Nanobody substitutions against a mycobacterial DUF4352 protein

The target, a DUF4352 domain-containing protein from Mycobacteriaceae: MQITGAFIAIHAEIVDQKLNVTGGVLDWISVPKVGSVDDAGNPIGGLFYLVTLMQAGPDDQQKPCRMKLELARHDQTVETLAEGEITFDGDTGENRFWVMPFVMQAERQGRMVLINSIEGGGFVSIPVDVRFS

The starting nanobody: QVQLVESGGGLVQAGGSLRLSCAASGFTFNVFFMYWYRQAPGKEREWVAAIILNSGYKEYADSVKGRFTISRDNAKNTVYLQMNSLKPEDTAVYYCYVQGVRSYWGQGTQVTVSA

Structure prediction before any mutation:
Amino acid sequence: MQITGAFIAIHAEIVDQKLNVTGGVLDWISVPKVGSVDDAGNPIGGLFYLVTLMQAGPDDQQKPCRMKLELARHDQTVETLAEGEITFDGDTGENRFWVMPFVMQAERQGRMVLINSIEGGGFVSIPVDVRFS
Amino acid sequence: QVQLVESGGGLVQAGGSLRLSCAASGFTFNVFFMYWYRQAPGKEREWVAAIILNSGYKEYADSVKGRFTISRDNAKNTVYLQMNSLKPEDTAVYYCYVQGVRSYWGQGTQVTVSA
Repeated sequence: MQITGAFIAIHAEIVDQKLNVTGGVLDWISVPKVGSVDDAGNPIGGLFYLVTLMQAGPDDQQKPCRMKLELARHDQTVETLAEGEITFDGDTGENRFWVMPFVMQAERQGRMVLINSIEGGGFVSIPVDVRFS
Repeated sequence: QVQLVESGGGLVQAGGSLRLSCAASGFTFNVFFMYWYRQAPGKEREWVAAIILNSGYKEYADSVKGRFTISRDNAKNTVYLQMNSLKPEDTAVYYCYVQGVRSYWGQGTQVTVSA
């Protein structure tokens, strides 16, 4: 399984097993500052959608596909934002995609890098300009 | 095979409460959203609420904030929608929905709110 592309969007949904994207290919995002809470004291985060585009090889049927989304900050610290295993079932073809929601806060504004990777299938770096909401 | 089964719908007076359940089976992913949507007669389906299954992060449509609460029981693979202070405008078929590599819809459960 190989990543052929990845991007983040305001929203993404699957309609009739096809991908629909709203506000795709973001180069800047507005997120709450770390520690932000609502009136009830619940943590607030910025909600975004990762879209991962993939191409299956001959041996990729029924195999687990482990995926990560990581955040590399300017101070070189790395945080895992999301991870999971996928098995593509049944009638899935060679052109595949994954829609994954993730939630983000930031301590600082500025340039950061999102890293979307598949175990044994490469990675895509998604630079973003992070601003406070 | 992914299956989503809603239950808990019914007839209730305005100002009343209902709790919907969505029992999920046939998938092993633990990083997906589970969603509630609704569709009133003659209208497009609209999003109501969502929960990220691994973190518990929740979001609500503006029209239901403060009245509806989404929650989950991971041991039972079940998501709930607690609907309080119901209005006639909340009358709809409520659908459970999951997406990741494919999308799956439940069959829906009818909620009817009488004046």

The site lay mostly on the target's strands. The nanobody's CDR1 rested against target Trp98, Leu47 and Pro101, CDR2 covered target Val103, and CDR3 ran between target Ile14, Val99 and Phe88. All structures and binding outcomes here were computed rather than measured. Numbering is sequential along each chain, and every substitution was made in the nanobody, on the best design so far, called the template.

1. With glycine 100 to glutamine in place, predicted binding rose. This CDR3 position kept its backbone hydrogen bond to target Val99 and now had a side chain to lay against target Trp98. Binder Phe29 also settled onto target Glu83, Gly84 and Trp98. The added packing probably outweighed small losses nearby, and this became the template.

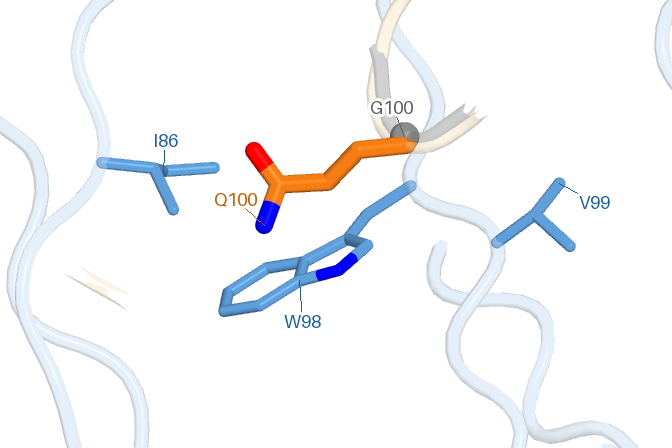
Glycine 100 to glutamine near target Ile86, Trp98 and Val99, with the old side chain gray, the new one orange and target residues blue. Dashes in these pictures mark polar contacts in a single prediction; the description keeps to bonds found in a majority of the models.

2. Modelled binding under asparagine 30 to aspartate and serine 103 to glutamate was improved. Position 30 in CDR1 made no steady contact either way. In CDR3, Glu103 kept the serine's contacts with target Ile14 and Gln17 and added a hydrogen bond to the backbone of target Asp16. A longer hydrogen-bond acceptor plausibly suited that loop, though neither change was tested alone. Both were carried forward.

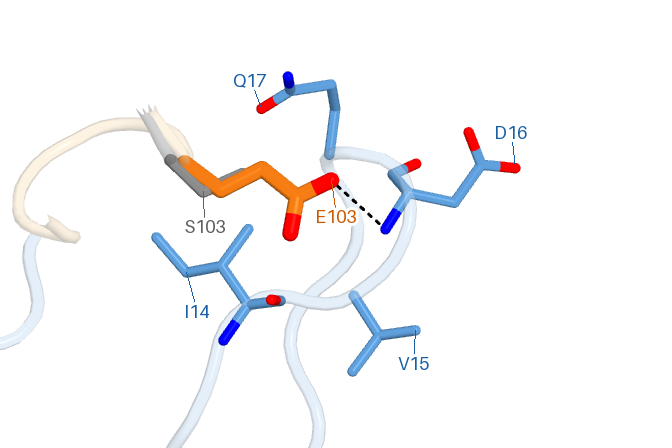
Serine 103 to glutamate beside target Ile14, Asp16 and Gln17.

3. According to the structural model, threonine 28 to isoleucine, valine 101 to tyrosine and arginine 102 to threonine greatly decreased binding. Lacking a hydroxyl, Ile28 lost CDR1's hydrogen bond to the target Glu85 backbone. Tyr101 bonded to the target Asp89 backbone but left target Trp98, and Thr102 only grazed target Gln17, where arginine had packed. Any of these losses could have contributed.

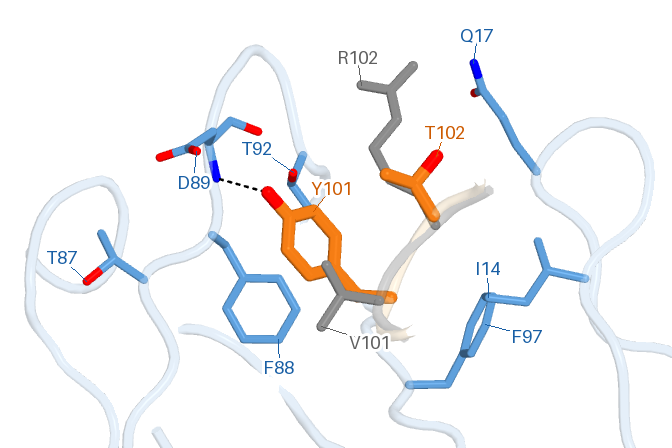
Valine 101 to tyrosine and arginine 102 to threonine near target Gln17, Phe88 and Asp89.

4. The predicted outcome for valine 31 to alanine, isoleucine 52 to leucine, glutamine 99 to asparagine and valine 101 to aspartate was a gain over the template. Ala31 still touched target Met100, and Leu52 in CDR2 extended its packing from target Pro101 to Phe102. Asn99 kept the hydrogen bond to the target Ile14 backbone but lost that to Ala12, while Asp101 packed on target Phe88 and Trp98 as valine had. With CDR3 also shedding its contacts to target Gln17, the gain had no obvious source. All four were kept.

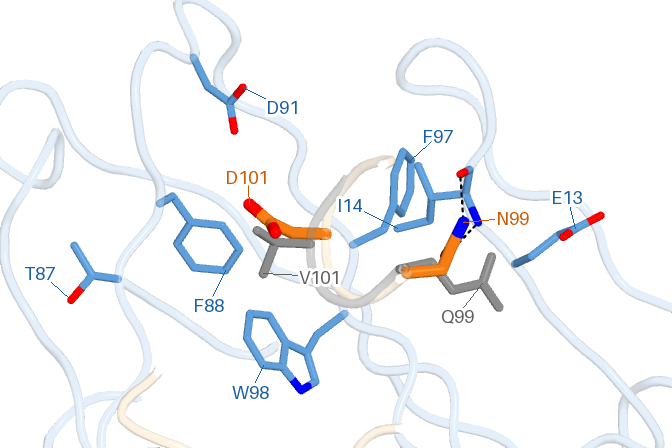
Valine 101 to aspartate and glutamine 99 to asparagine with target Glu13, Ile14, Phe88 and Trp98.

5. Lysine 58 to isoleucine gave a worse predicted binder. Neither side chain at this CDR2 position made steady contact, so the effect was presumably indirect: binder Phe29 came away from target Glu83, Gly84 and Ile86, despite new packing elsewhere. The template stood.

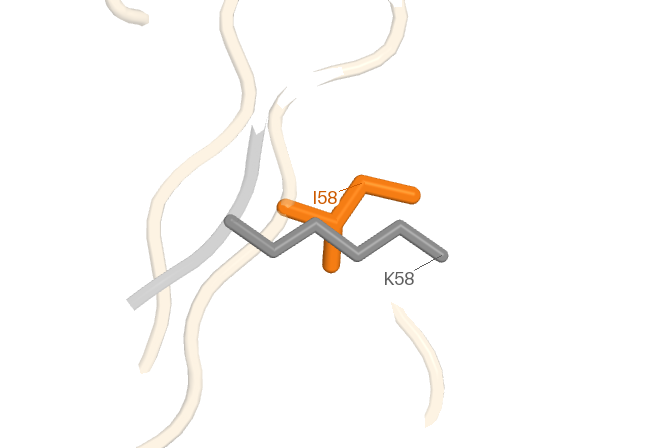
Lysine 58 to isoleucine, with no target residue near enough to draw.

6. Engineered into the template, leucine 53 to methionine, lysine 58 to threonine, aspartate 101 to phenylalanine and arginine 102 to glycine sharply loosened predicted binding. The model could not place this candidate reliably, leaving no new contacts to interpret. The two CDR2 positions had been free of the target, whereas Asp101 had packed on target Phe88 and Trp98 and Arg102 had bonded to the target Asp89 backbone, making CDR3 the likelier source of trouble.

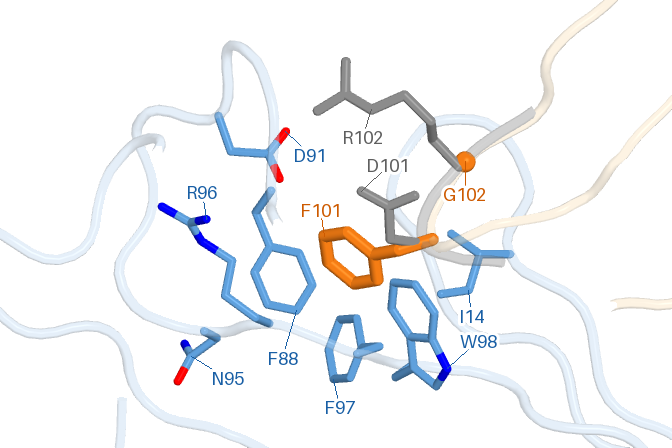
Aspartate 101 to phenylalanine and arginine 102 to glycine, laid onto the template's pose near target Phe88 and Trp98.

7. With methionine 34 to valine, serine 55 to threonine and lysine 58 to isoleucine in place, computed binding rose. Positions 34 and 58 made no steady contact, and Thr55 in CDR2 only brushed target Val103, like serine before it. Binder Phe29 gained target Met67, perhaps through a subtle reseating of the loops. All three entered the template, including the isoleucine that had been unfavorable alone.

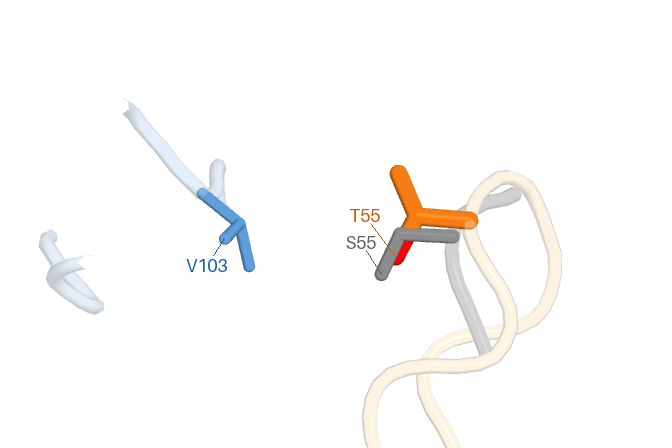
Serine 55 to threonine beside target Val103.

8. Predicted binding under threonine 28 to isoleucine, tyrosine 57 to lysine and arginine 102 to alanine was impaired. Ile28 still packed on target Glu85 but lost the hydrogen bond, and Ala102 could not replace arginine's salt bridge to target Asp89. Lys57 kept the CDR2 contacts with target Leu47 and Val103, though a charged chain probably suited them less than a ring. The candidate was set aside.

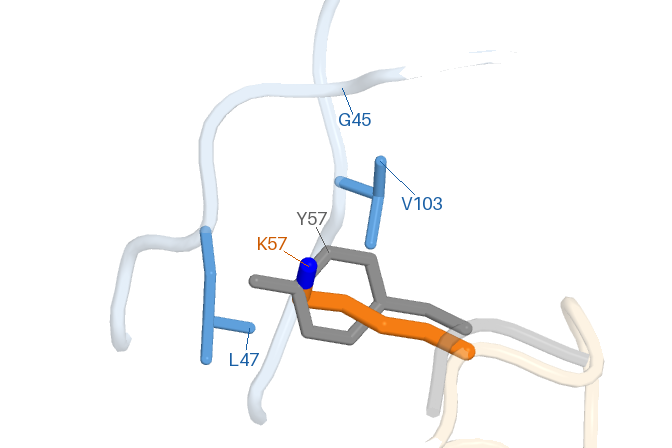
Tyrosine 57 to lysine near target Gly45, Leu47 and Val103.

9. In the model, glutamine 100 to isoleucine and arginine 102 to tyrosine left binding essentially unaffected. Ile100 kept the contacts with target Trp98 and Val99 and added Ile86, while Tyr102 traded the salt bridge for packing on target Gln17. CDR1 gained contacts at target Ile86 and Thr87 as binder Phe29 lost others. These exchanges apparently cancelled, and the template stayed.

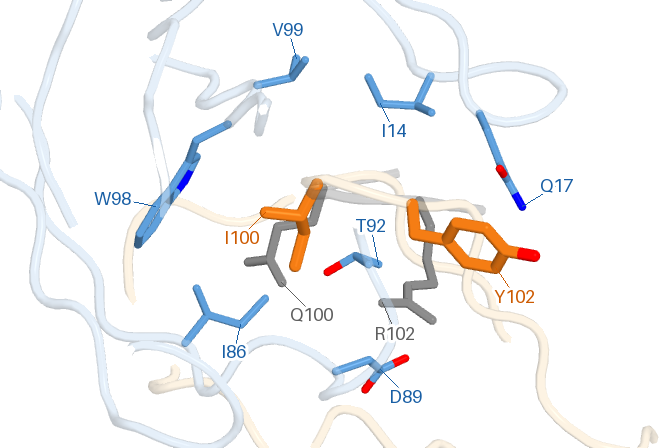
Glutamine 100 to isoleucine and arginine 102 to tyrosine with target Gln17, Ile86, Asp89 and Trp98.

10. Against the template, the computed outcome for phenylalanine 29 to methionine was a loss. The ring had covered a largely hydrophobic patch formed by target Met67, Ala82 to Gly84, Ile86, Trp98 and Met100. Methionine made no steady contact, and CDR1 shifted, bringing Ala31 to target Ala82 and Glu83 and breaking Thr28's hydrogen bond. Hydrophobicity alone seemed insufficient without the flat, rigid ring.

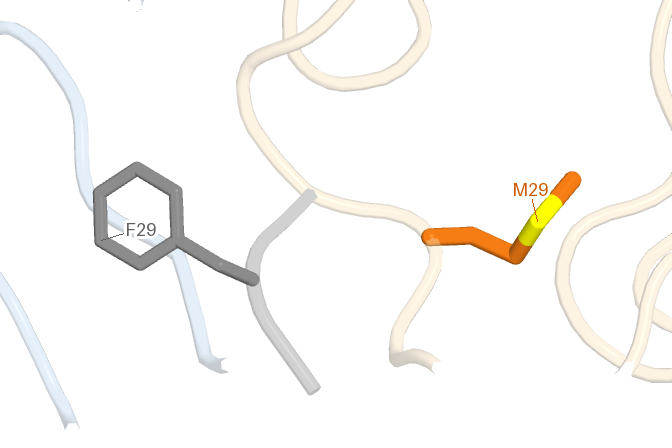
Phenylalanine 29 to methionine, with the template laid onto the new pose and no target residue near enough to draw.

11. Threonine 28 to tyrosine, phenylalanine 32 to tryptophan, phenylalanine 33 to tyrosine and glutamine 100 to isoleucine made a far worse predicted binder. Tyr33 and Ile100 kept their predecessors' contacts, but Tyr28 held target Glu85 only backbone to backbone, and Trp32 lost a faint touch on target Pro101. Binder Phe29 left target Met67, Ala82 and Ile86, and binder Asp30 approached the like charge of target Glu83. The added bulk may have displaced CDR1.

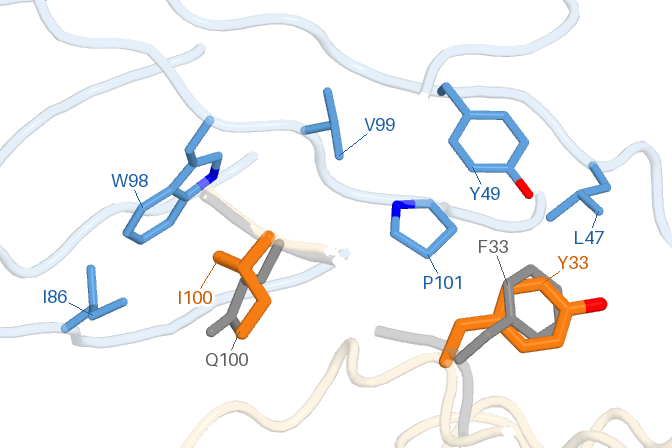
Glutamine 100 to isoleucine and phenylalanine 33 to tyrosine with target Leu47, Trp98, Val99 and Pro101.

12. Introduced into the template, glutamine 100 to tyrosine roughly preserved predicted binding. Tyrosine packed on target Trp98 and kept the backbone bond to target Val99, just as glutamine had. The position seemed to need packing surface more than a particular chemistry. Glutamine was retained.

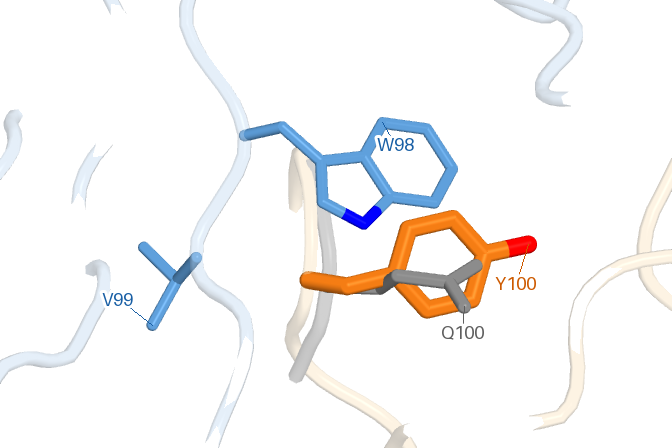
Glutamine 100 to tyrosine beside target Trp98 and Val99.

13. With glutamate 59 to tyrosine in place, modelled binding fell. The new CDR2 ring packed on target Leu47, which glutamate had scarcely reached, but binder Tyr57 left that leucine for target Pro43 and Ile44, and binder Phe29 lost target Ala82. The two tyrosines may have competed for one surface.

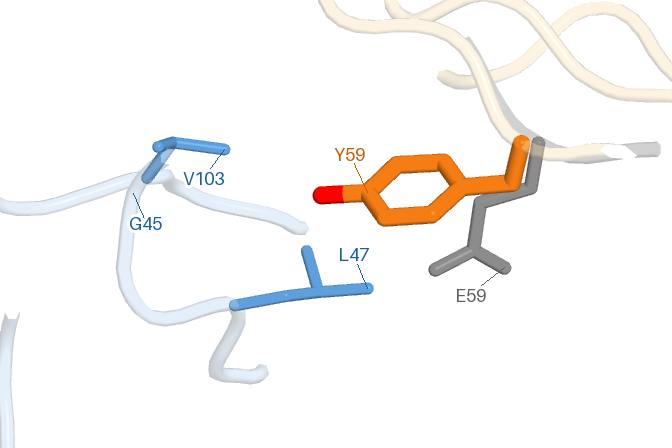
Glutamate 59 to tyrosine near target Gly45, Leu47 and Val103.

14. Computed binding under asparagine 99 to methionine was about the same. Methionine kept the CDR3 packing on target Glu13 and Ile14 without the hydrogen bond to the Ile14 backbone. That bond was apparently dispensable, or was offset by one regained between binder Glu103 and target Gln17. Asparagine stayed.

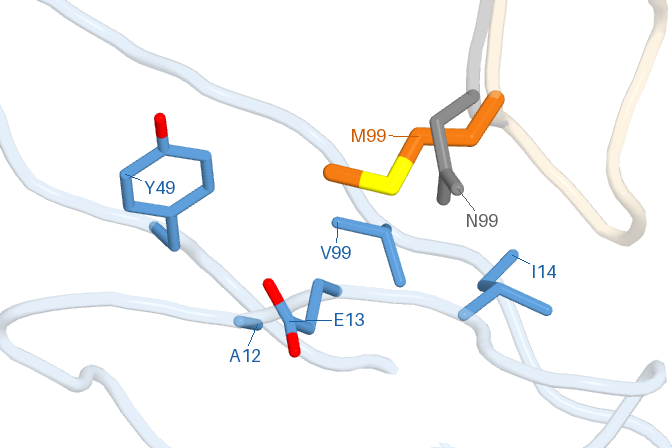
Asparagine 99 to methionine beside target Glu13 and Ile14.

15. According to the model, asparagine 54 to phenylalanine decreased binding. Asparagine at this CDR2 position had only skimmed target Leu81 and Ala82, whereas the ring packed on both and on Glu83. CDR1 rearranged, however: Thr28 lost its hydrogen bond and Phe29 lost target Met67 and Ala82. The new packing probably cost more than it supplied.

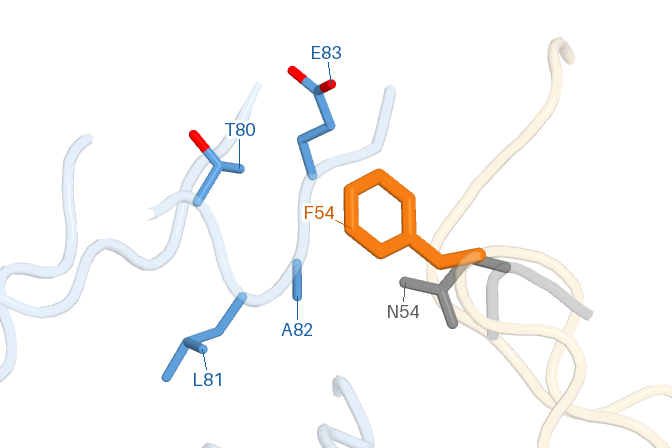
Asparagine 54 to phenylalanine near target Leu81, Ala82 and Glu83.

16. The predicted result of phenylalanine 29 to lysine, alanine 31 to methionine, tyrosine 57 to threonine and glutamate 103 to leucine was a large loss. No trustworthy pose emerged. The substitutions put a charge where Phe29 had covered hydrophobic surface, added bulk beside target Met100, removed the ring on target Leu47 and Val103, and took away the acceptor for the target Asp16 backbone. Their effects could not be separated.

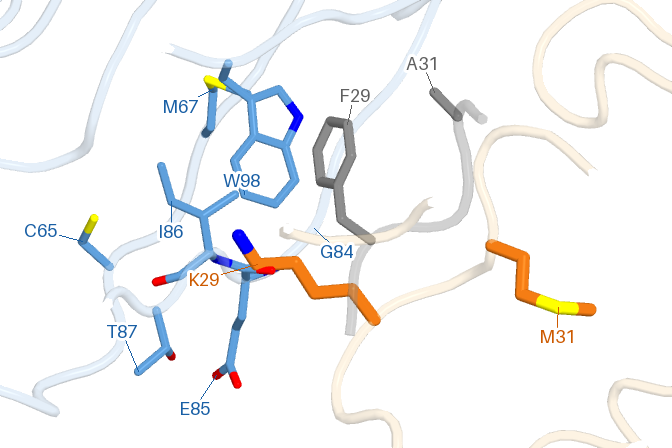
Phenylalanine 29 to lysine and alanine 31 to methionine, laid onto the template's pose near target Met67, Ile86 and Trp98.

17. Phenylalanine 29 to leucine, asparagine 54 to threonine, glutamine 100 to serine and aspartate 101 to histidine yielded a much worse binder in the model. Neither Leu29 nor Thr54 held the target. Ser100 kept its backbone bond but no longer packed on target Trp98, and His101 swapped Trp98 for target Ile86. Binder Phe32 moved onto that tryptophan, apparently without making up for these losses.

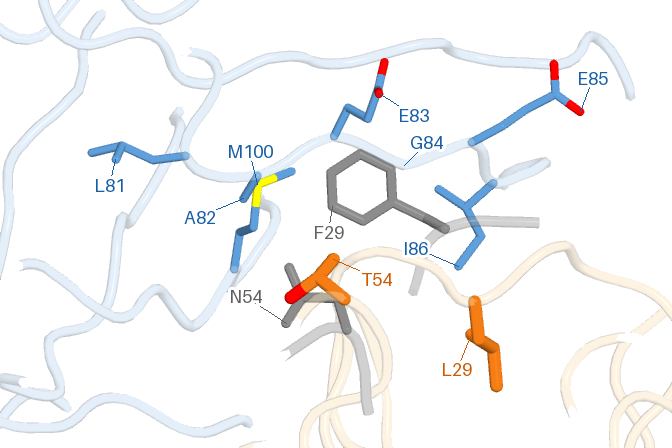
Phenylalanine 29 to leucine and asparagine 54 to threonine near target Ala82, Gly84, Ile86 and Met100.

18. Built into the template, phenylalanine 33 to glycine and tyrosine 57 to phenylalanine greatly loosened predicted binding. Gly33 gave up the ring that had packed on target Leu47 and Pro101, and Phe57 kept target Val103 but also lost Leu47. Binder Phe29 slipped from part of its patch as well. Uncovering Leu47 was a plausible cause, though neither substitution was isolated.

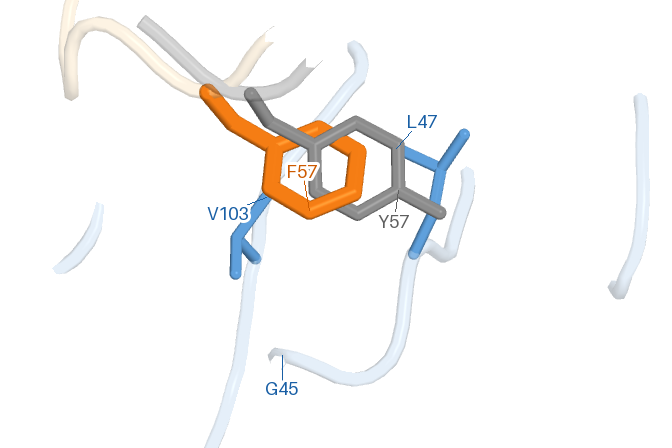
Tyrosine 57 to phenylalanine near target Gly45, Leu47 and Val103.

The best design was candidate 7, which also carried the substitutions of candidates 1, 2 and 4. It had a confidently modelled interface and was predicted to bind far better than the start.

Its sequence: QVQLVESGGGLVQAGGSLRLSCAASGFTFDAFFVYWYRQAPGKEREWVAAILLNTGYIEYADSVKGRFTISRDNAKNTVYLQMNSLKPEDTAVYYCYVNQDREYWGQGTQVTVSA

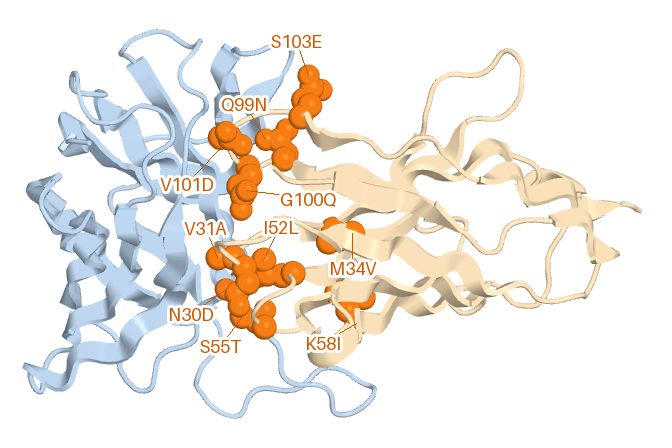
The final complex, with the target pale blue, the nanobody pale orange and side chains that differ from the start as orange spheres.

The predictions favored a nanobody that laid aromatic rings on the target's hydrophobic strands: Phe29 on the patch around target Met67, Ile86, Trp98 and Met100, Phe33 on target Leu47 and Pro101, and Tyr57 on target Leu47 and Val103. In CDR3 they favored a side chain at position 100 large enough to pack on target Trp98, with its backbone paired to target Val99, while position 99 accepted either an amide or methionine against target Ile14.

On evidence from combined substitutions, they also favored polar groups at the margins: Thr28 for the target Glu85 backbone, Glu103 for the target Asp16 backbone, and Arg102 for target Asp89, although that salt bridge could be traded for packing. They favored a compact residue at 101, and disfavored removing the rings at 29, 33 and 57 or adding new ones at 54 and 59, where extra contacts came at the expense of established ones.